# Mutating an antibody Fv against an EscE co-chaperone

The target is an EscE/YscE/SsaE family type III secretion system needle protein co-chaperone from Endozoicomonas, possibly just one domain of it.

Target sequence: MKDQNTDNEKIHLSDLEDRLILDTQGELREEVLKELVEEAFRLKTARDKGLSPDEFETNDRMITALMAAAEVVDKTWNTHHKKH

Starting Fv, numbered sequentially along each chain: VH: QVQLQQSDAELVKPGASVKISCKASGYTFTSHEIHWAKQKPEQGLEWIGYINTYNGDTKYNEKFKGKATLTADKSSSTAYMQLNSLTSEDSAVYFCKRDSGIHWGQGTTLTVSS VL: DIQMTQSPASLSVSVGETVTITCRASENIISNLAWYQQKQGKSPQLLVYAGSSLLDGVPSRFSGSGSGTQYSLKINSLQSEDFGSYYCQHDYQNTYTFGGGTRLEIK

The predicted pose of the binder on its target:
């Protein structure tokens, strides 16, 4: 029966890094990068409501974190799928 | 709604300085960076730099360091760009814009003529 | 500094045709790319942000695509109001370089 092969082959895909390893064509990478950059754009435009100094600093930190996350996602994908 | 109103066209002599203004309305001035760009006749756009209007921090395209100085006045909701030591190469339309790129000023034409 | 190479520099086309404009960045900009339209004597107008996201109110005949270092703006079924100049710009790592532009002219 094939069921024991399924039981012996545990594939844990809950971690984004694991999913990026399986993402040979880069479709997941592109989707995740697009979402991160879109959210950064949304945060920039949300400033139109007027922000207190503390709110502005938080907003700016979030944008910085989103861009850092995008770099990590792209670097992780490249490490597993590109030479060099 | 959101509006960036730039100062009028300037005609200046080589060696002079000019200060172009960008008055903001319709939003909280200190919540957005103001960027500046240059466009020579029949040429493309060049990014000059930006100013953080809350704390005054600036960043410049290396090409424009020493040429352009960016400042902002919170009380008047106005950003300024000063251009020094003008030459004919500085003749262009200059734009201000907000950081998201949705809102641009109308442009200020600078003509440097001997 | 990240250089942006935009092509073609100019294009002469007819209403109803499909046009593709490309931008190549000298290094990965991680989809931090915008496309602007500029009509004669006017300020640039944002069309696309994040490489492929269309700003609200921009006609669906415009589309952006690409990733990494290579990006494209496509205009399907060109309309008379689409003639003008187009620019890409990256906004990666707090620098903001424009492409050289593409002049789109009526044939």
């Amino acid at each position: 029966m094939k069921d024991q092969n399924t039981d012996n082959e545990k594939i844990h895909l809950s971690d984004l890094e694991d999913r990026l390893i399986l993402d040979t064509q880069g479709e997941l990478r592109e989707e995740v990068l697009k979402e991160l950059v879109e959210e950064a754009f949304r945060l920039k435009t949300a400033r139109d409501k007027g922000l207190s100094p503390d709110e502005f600093e938080t907003n700016d930190r979030m944008i910085t974190a989103l861009m850092a996350a995008a770099e990590v996602v792209d670097k992780t994908w490249n490490t597993h799928h590109k030479k060099h | 709604q959101v509006q960036l109103q730039q100062s009028d066209a300037e005609l200046v002599k080589p060696g002079a300085s000019v200060k172009i203004s960008c008055k903001a309305s319709g939003y909280t001035f200190t919540s957005h960076e103001i960027h500046w760009a240059k466009q020579k006749p029949e040429q493309g756009l060049e990014w000059i730099g930006y100013i953080n209007t809350y704390n005054g921090d600036t960043k410049y395209n290396e090409k424009f360091k020493g040429k352009a100085t960016l400042t902002a006045d919170k009380s008047s909701s106005t950003a300024y760009m000063q251009l020094n030591s003008l030459t004919s190469e500085d003749s262009a339309v200059y734009f201000c814009k907000r950081d998201s790129g949705i809102h641009w000023g109308q442009g200020t034409t600078l003509t440097v003529s001997s | 500094d990240i250089q942006m190479t935009q092509s073609p520099a100019s294009l002469s086309v007819s209403v109803g045709e499909t046009v593709t404009i490309t931008c190549r960045a000298s290094e990965n900009i991680i989809s931090n790319l915008a496309w602007y339209q500029q009509k004669q004597g006017k300020s640039p107008q944002l069309l696309v942000y994040a490489g492929s996201s269309l700003l609200d109110g921009v006609p669906s005949r415009f589309s952006g695509s690409g990733s990494g270092t290579q990006y494209s703006l496509k205009i399907n079924s060109l309309q008379s109001e689409d003639f003008g100049s187009y620019y890409c710009q990256h906004d990666y790592q707090n620098t903001y370089t424009f492409g050289g532009g593409t002049r789109l002219e009526i044939k």

Every structure and outcome here is computed, and nothing about binding has been measured.

## Step 1: light p.Asn32Phe

Scoring places light p.Asn32Phe above the starting design in predicted binding. In CDR-L1, asparagine touches the target's Val37, while phenylalanine reaches both Val37 and Met67. A ring plausibly suits these greasy helical residues better than a polar amide does. This design becomes the incumbent, the best so far.

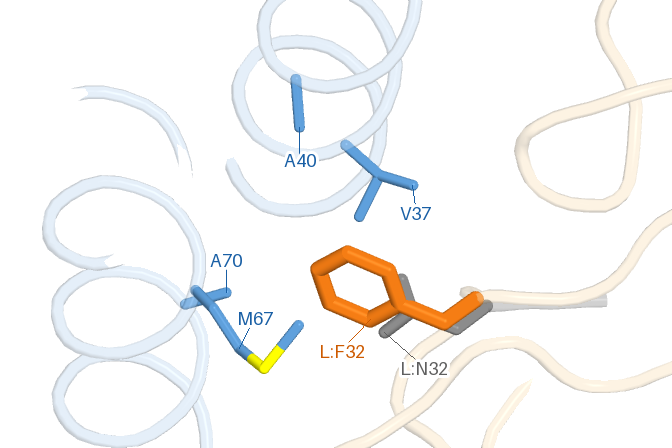
Light p.Asn32Phe beside target Val37, Ala40, Met67 and Ala70, with the old side chain gray, the new one orange and the target's residues blue. Here and below, any dashes link polar atoms that lie close in one sampled model; the text goes by what most predictions agree on, which may be fewer bonds.

## Step 2: heavy p.Tyr54Ala + light p.Ile30Thr

Our model suggests that heavy p.Tyr54Ala + light p.Ile30Thr severely hinders recognition. In the incumbent, heavy Tyr54 of CDR-H2 rests against target Pro53 and Phe56, and light Ile30 of CDR-L1 against target Ala70, Glu71 and Asp74. The mutant cannot be placed reliably. Both mutations remove nonpolar surface, so either could be responsible.

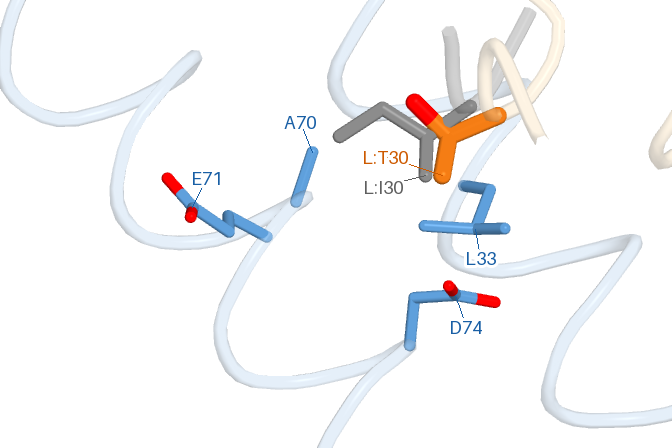
Light p.Ile30Thr with target Leu33, Ala70, Glu71 and Asp74.

## Step 3: heavy p.Ser31Asp + light p.Phe32Glu

Heavy p.Ser31Asp + light p.Phe32Glu is a probable impairment, and a large one. Heavy Ser31 in CDR-H1 only grazes target Arg47, Gly50, Leu51 and Phe56, while light Phe32 covers target Val37 and Met67. Again no trustworthy complex emerges. Putting a charge on that hydrophobic patch looks costly, though the aspartate may contribute.

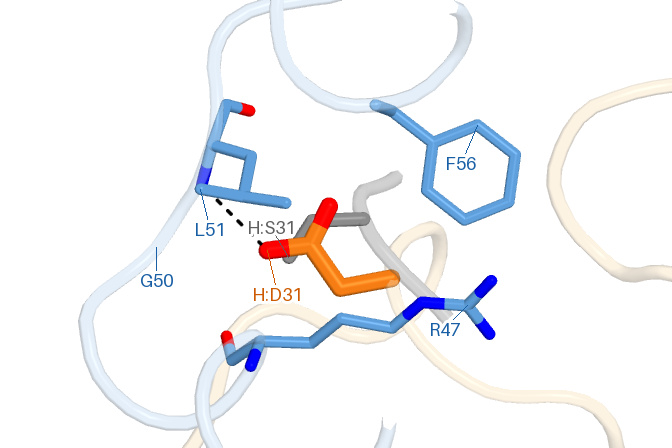
Heavy p.Ser31Asp with target Arg47, Gly50, Leu51 and Phe56.

## Step 4: heavy p.His32Phe + light p.Ile30Leu

Heavy p.His32Phe + light p.Ile30Leu ranks above the incumbent in predicted binding. In CDR-H1, phenylalanine keeps histidine's contact with target Arg47 but gives up its hydrogen bonds to Arg47's backbone and to Asp48. Light Leu30 meets target Ala70, Glu71 and Asp74, just as isoleucine does. The contacts don't explain the gain, and both mutations carry forward.

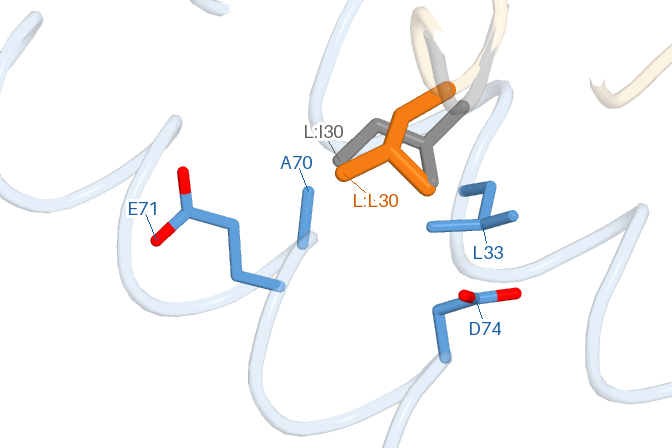
Light p.Ile30Leu with target Leu33, Ala70, Glu71 and Asp74.

## Step 5: heavy p.Ser100Asp + light p.Gln93Arg

The model suggests that heavy p.Ser100Asp + light p.Gln93Arg enhances recognition. In CDR-H3, serine touches target Lys44 and hydrogen-bonds to Asp48, whereas aspartate sits near Asp48's like charge. In CDR-L3, glutamine's hydrogen bond to target Glu71 gives way to arginine's glancing contact with Met67 and Glu71.

These contacts hardly suggest a gain, although each new charge does have an opposite one nearby, in target Lys44 and Glu71 respectively. The pair joins the incumbent.

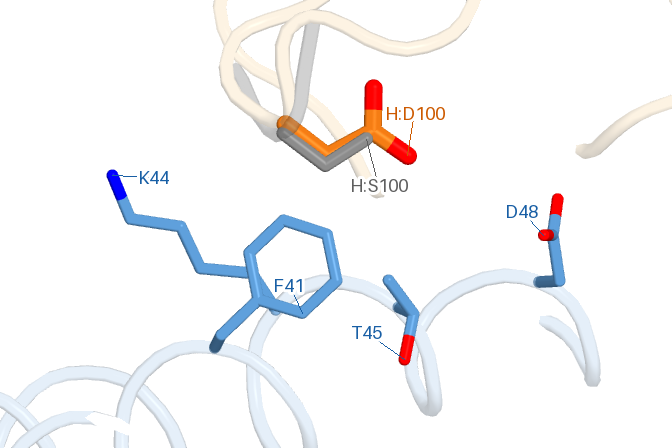
Heavy p.Ser100Asp with target Phe41, Lys44, Thr45 and Asp48.

## Step 6: heavy p.Ser31Asn + light p.Asn94Asp

Heavy p.Ser31Asn + light p.Asn94Asp is a probable impairment. Heavy Ser31 now lies against target Arg47 and hydrogen-bonds to the backbone of Leu51. Asparagine trades these for packing against Leu51 and Phe56, and heavy Asp99 loses its salt bridge to target Lys44. Light position 94 in CDR-L3 makes no lasting contact in either form.

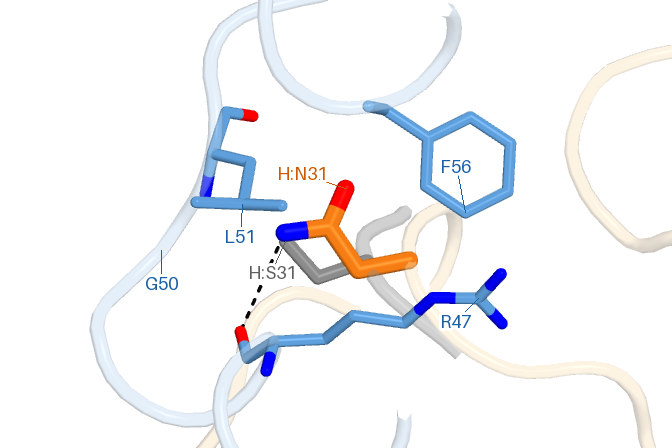
Heavy p.Ser31Asn with target Arg47, Gly50, Leu51 and Phe56.

## Step 7: heavy p.Ser31Asn

Alone, heavy p.Ser31Asn also falls below the incumbent in predicted binding, so it could account for the previous result. Asparagine bonds to the backbone of target Arg47 instead of Leu51 and touches Phe56. Heavy Thr28 leaves target Gly50, and heavy Asp99 and light Asp91 lose their salt bridges to target Lys44. The larger side chain may nudge neighboring loops out of place.

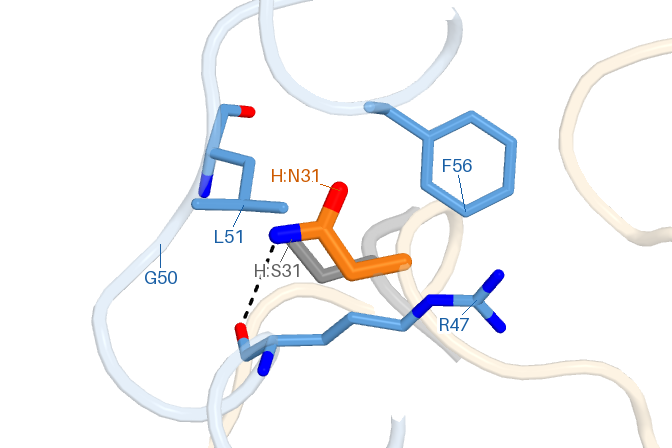
Heavy p.Ser31Asn near target Arg47, Gly50, Leu51 and Phe56.

## Step 8: heavy p.Tyr54Glu + light p.Tyr92Asn

Our model suggests that heavy p.Tyr54Glu + light p.Tyr92Asn leaves recognition about unchanged. Heavy Glu54 preserves tyrosine's contact with target Pro53. In CDR-L3, light Tyr92 lies against target Met67 and Glu71 and hydrogen-bonds to the latter, while asparagine merely brushes Met67. New contacts may compensate, including a bond from light Arg93 to the backbone of target Asp60. The incumbent stays.

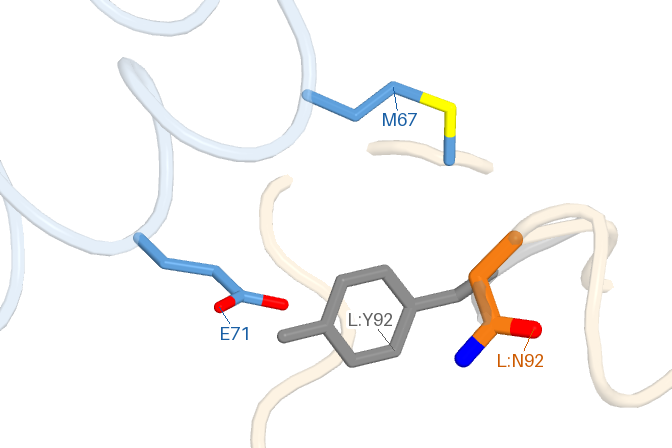
Light p.Tyr92Asn with target Met67 and Glu71.

## Step 9: heavy p.Ser31Val + heavy p.Phe32Arg

Heavy p.Ser31Val + heavy p.Phe32Arg is a probable impairment. Valine touches target Arg47, Leu51 and Phe56 but lacks serine's hydrogen bond. Arginine keeps phenylalanine's contact with target Arg47, forms a salt bridge with Asp48 and bonds to Lys44's backbone. Meanwhile, heavy Asp99 loses its hold on target Lys44. A new salt bridge evidently doesn't guarantee a better design.

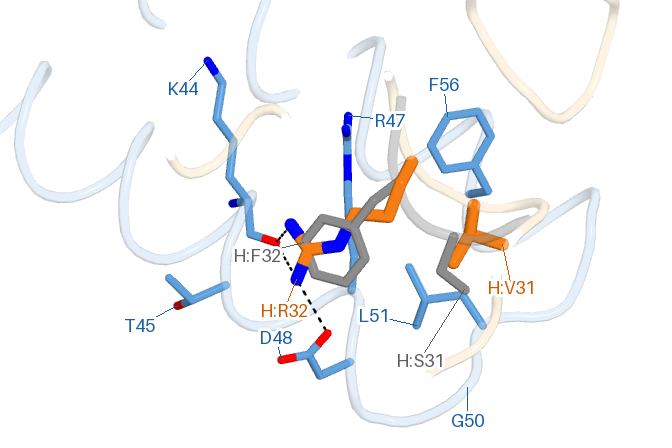
Heavy p.Ser31Val and p.Phe32Arg with target Lys44, Arg47, Asp48, Leu51 and Phe56.

## Step 10: heavy p.Phe32His + light p.Ser31Asn

Scoring puts heavy p.Phe32His + light p.Ser31Asn ahead of the incumbent in predicted binding. The restored histidine stays against target Arg47 and hydrogen-bonds to Asp48's side chain and backbone, which phenylalanine cannot do. In CDR-L1, light Ser31 only skims target Val37, whereas asparagine bonds to Glu30.

Either mutation could drive the gain, which comes despite lost salt bridges to target Lys44. Both are kept.

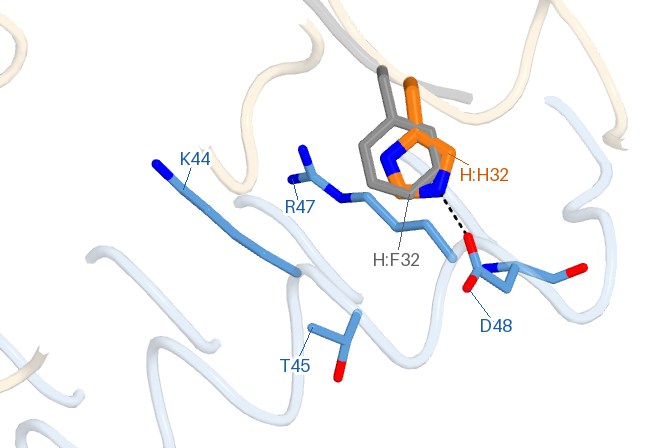
Heavy p.Phe32His with target Lys44, Thr45, Arg47 and Asp48.

## Step 11: light p.Asn31Met + light p.Asp91Asn

The model suggests that light p.Asn31Met + light p.Asp91Asn makes little difference to recognition. Methionine swaps the hydrogen bond to target Glu30 for contact with Leu33, and framework residue light Ser67 picks up Glu30, perhaps offsetting the loss. In CDR-L3, light Asp91 grazes target Lys44 and Met67, and asparagine grazes only Met67. Neither mutation is adopted.

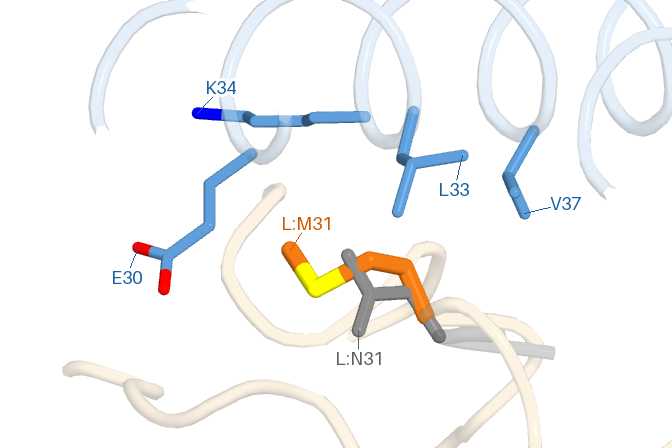
Light p.Asn31Met with target Glu30, Leu33, Lys34 and Val37.

## Step 12: heavy p.Ser31Tyr + heavy p.Ile102Arg

Heavy p.Ser31Tyr + heavy p.Ile102Arg is a probable impairment. Tyrosine spreads beyond serine's reach, covering target Arg47, Leu51 and Phe56 and bonding to the backbone of Leu51 and Ser52. In CDR-H3, arginine retains isoleucine's contact with target Phe41 and adds Thr45.

However, heavy Thr28 leaves target Gly50, and heavy His32 loses its bond to target Asp48's backbone. Crowding in CDR-H1 or a charge beside target Phe41 might outweigh the added contacts.

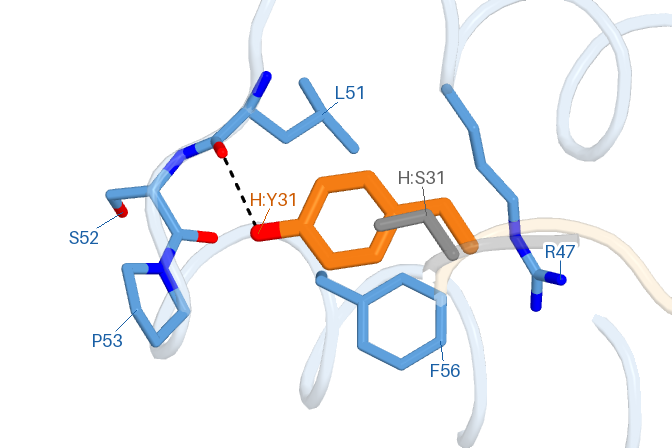
Heavy p.Ser31Tyr with target Arg47, Leu51, Ser52, Pro53 and Phe56, the old binder laid onto the new pose.

## Step 13: light p.Tyr92Ser

Light p.Tyr92Ser lands below the incumbent in predicted binding. Serine still touches target Met67 but loses tyrosine's packing and hydrogen bond with Glu71. Light Arg93 also abandons target Glu71 for Asp60 and Thr64. Losing Glu71 may be the cost here, although asparagine loses it too in step 8, where a different background or the accompanying mutation could compensate.

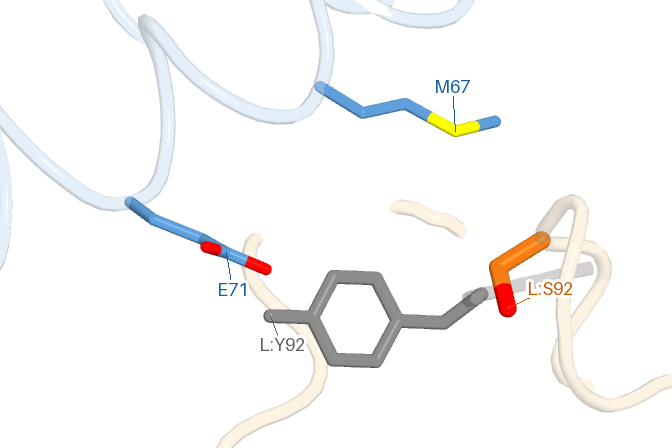
Light p.Tyr92Ser with target Met67 and Glu71.

## Step 14: heavy p.Tyr54Arg + light p.Tyr92Leu

Our model suggests that heavy p.Tyr54Arg + light p.Tyr92Leu greatly hinders recognition. Arginine shifts from tyrosine's partner, target Pro53, to Phe56. Leucine loses target Met67 and the hydrogen bond to Glu71, which it scarcely reaches. CDR-H1 also sheds contacts with target Gly50, Asp48 and Phe56. With both chains disturbed, neither mutation can be singled out.

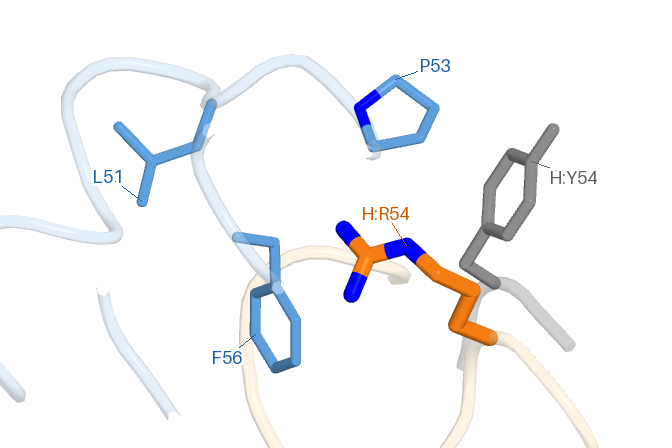
Heavy p.Tyr54Arg with target Leu51, Pro53 and Phe56.

## Step 15: light p.Leu30Tyr + light p.Leu55Phe

Light p.Leu30Tyr + light p.Leu55Phe is probably a major impairment. Tyrosine meets target Ala70, Glu71 and Asp74 as leucine does, but neighboring light Asn31 loses its bond to target Glu30. In CDR-L2, phenylalanine fails to maintain light Leu55's contact with target Phe41. One or both rings may be too bulky for their sites.

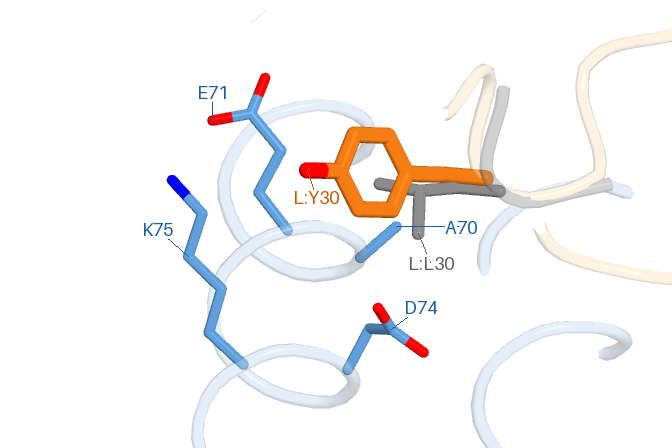
Light p.Leu30Tyr with target Ala70, Glu71, Asp74 and Lys75.

## The resulting design

The best design is the incumbent from step 10, with a confidently modelled interface and predicted binding far better than the start. It carries heavy p.Ser100Asp and light p.Ile30Leu + p.Ser31Asn + p.Asn32Phe + p.Gln93Arg, while heavy position 32 is back to histidine.

Final sequence: VH: QVQLQQSDAELVKPGASVKISCKASGYTFTSHEIHWAKQKPEQGLEWIGYINTYNGDTKYNEKFKGKATLTADKSSSTAYMQLNSLTSEDSAVYFCKRDDGIHWGQGTTLTVSS VL: DIQMTQSPASLSVSVGETVTITCRASENILNFLAWYQQKQGKSPQLLVYAGSSLLDGVPSRFSGSGSGTQYSLKINSLQSEDFGSYYCQHDYRNTYTFGGGTRLEIK

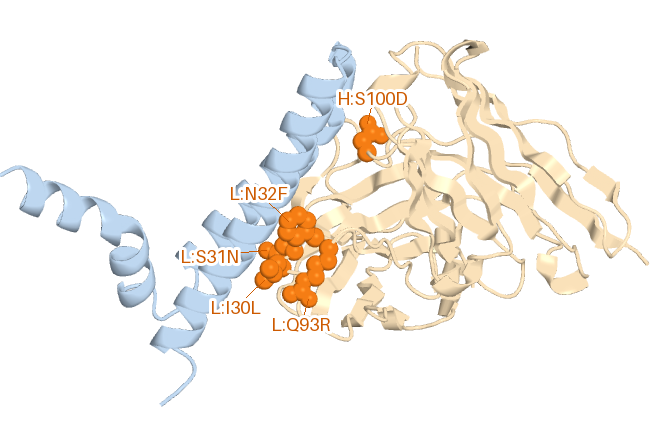
The whole final complex, target pale blue and binder pale orange, with side chains that differ from the start as orange spheres.

## What this target wants from a binder

The predictions favor hydrophobic cover on the target's helices. Light Phe32, the only gain isolated to one mutation, spans target Val37 and Met67. Light Leu46, Tyr49 and Leu55 join heavy Ile102 around target Phe41, and a medium aliphatic residue at light 30 fits beside target Ala70.

They also favor polar partners for the target's charges. Heavy His32 and Arg98 engage target Asp48, heavy Asp99 pairs with target Arg47, and light Tyr92 and Arg93 hold target Glu71. Heavy Asp100 belongs to the best design, but its role is unclear. Light position 31 appears flexible, accepting asparagine toward target Glu30 or methionine toward Leu33.

Heavy position 31 seems best left as a small serine, since every design replacing it fares worse, and heavy 54 does best with a side chain that stays against target Pro53. The predictions disfavor serine at light 92. On the weaker evidence of paired mutations, they also discourage charge at light 32 or heavy 102, threonine or tyrosine at light 30, phenylalanine at light 55, and leucine at light 92.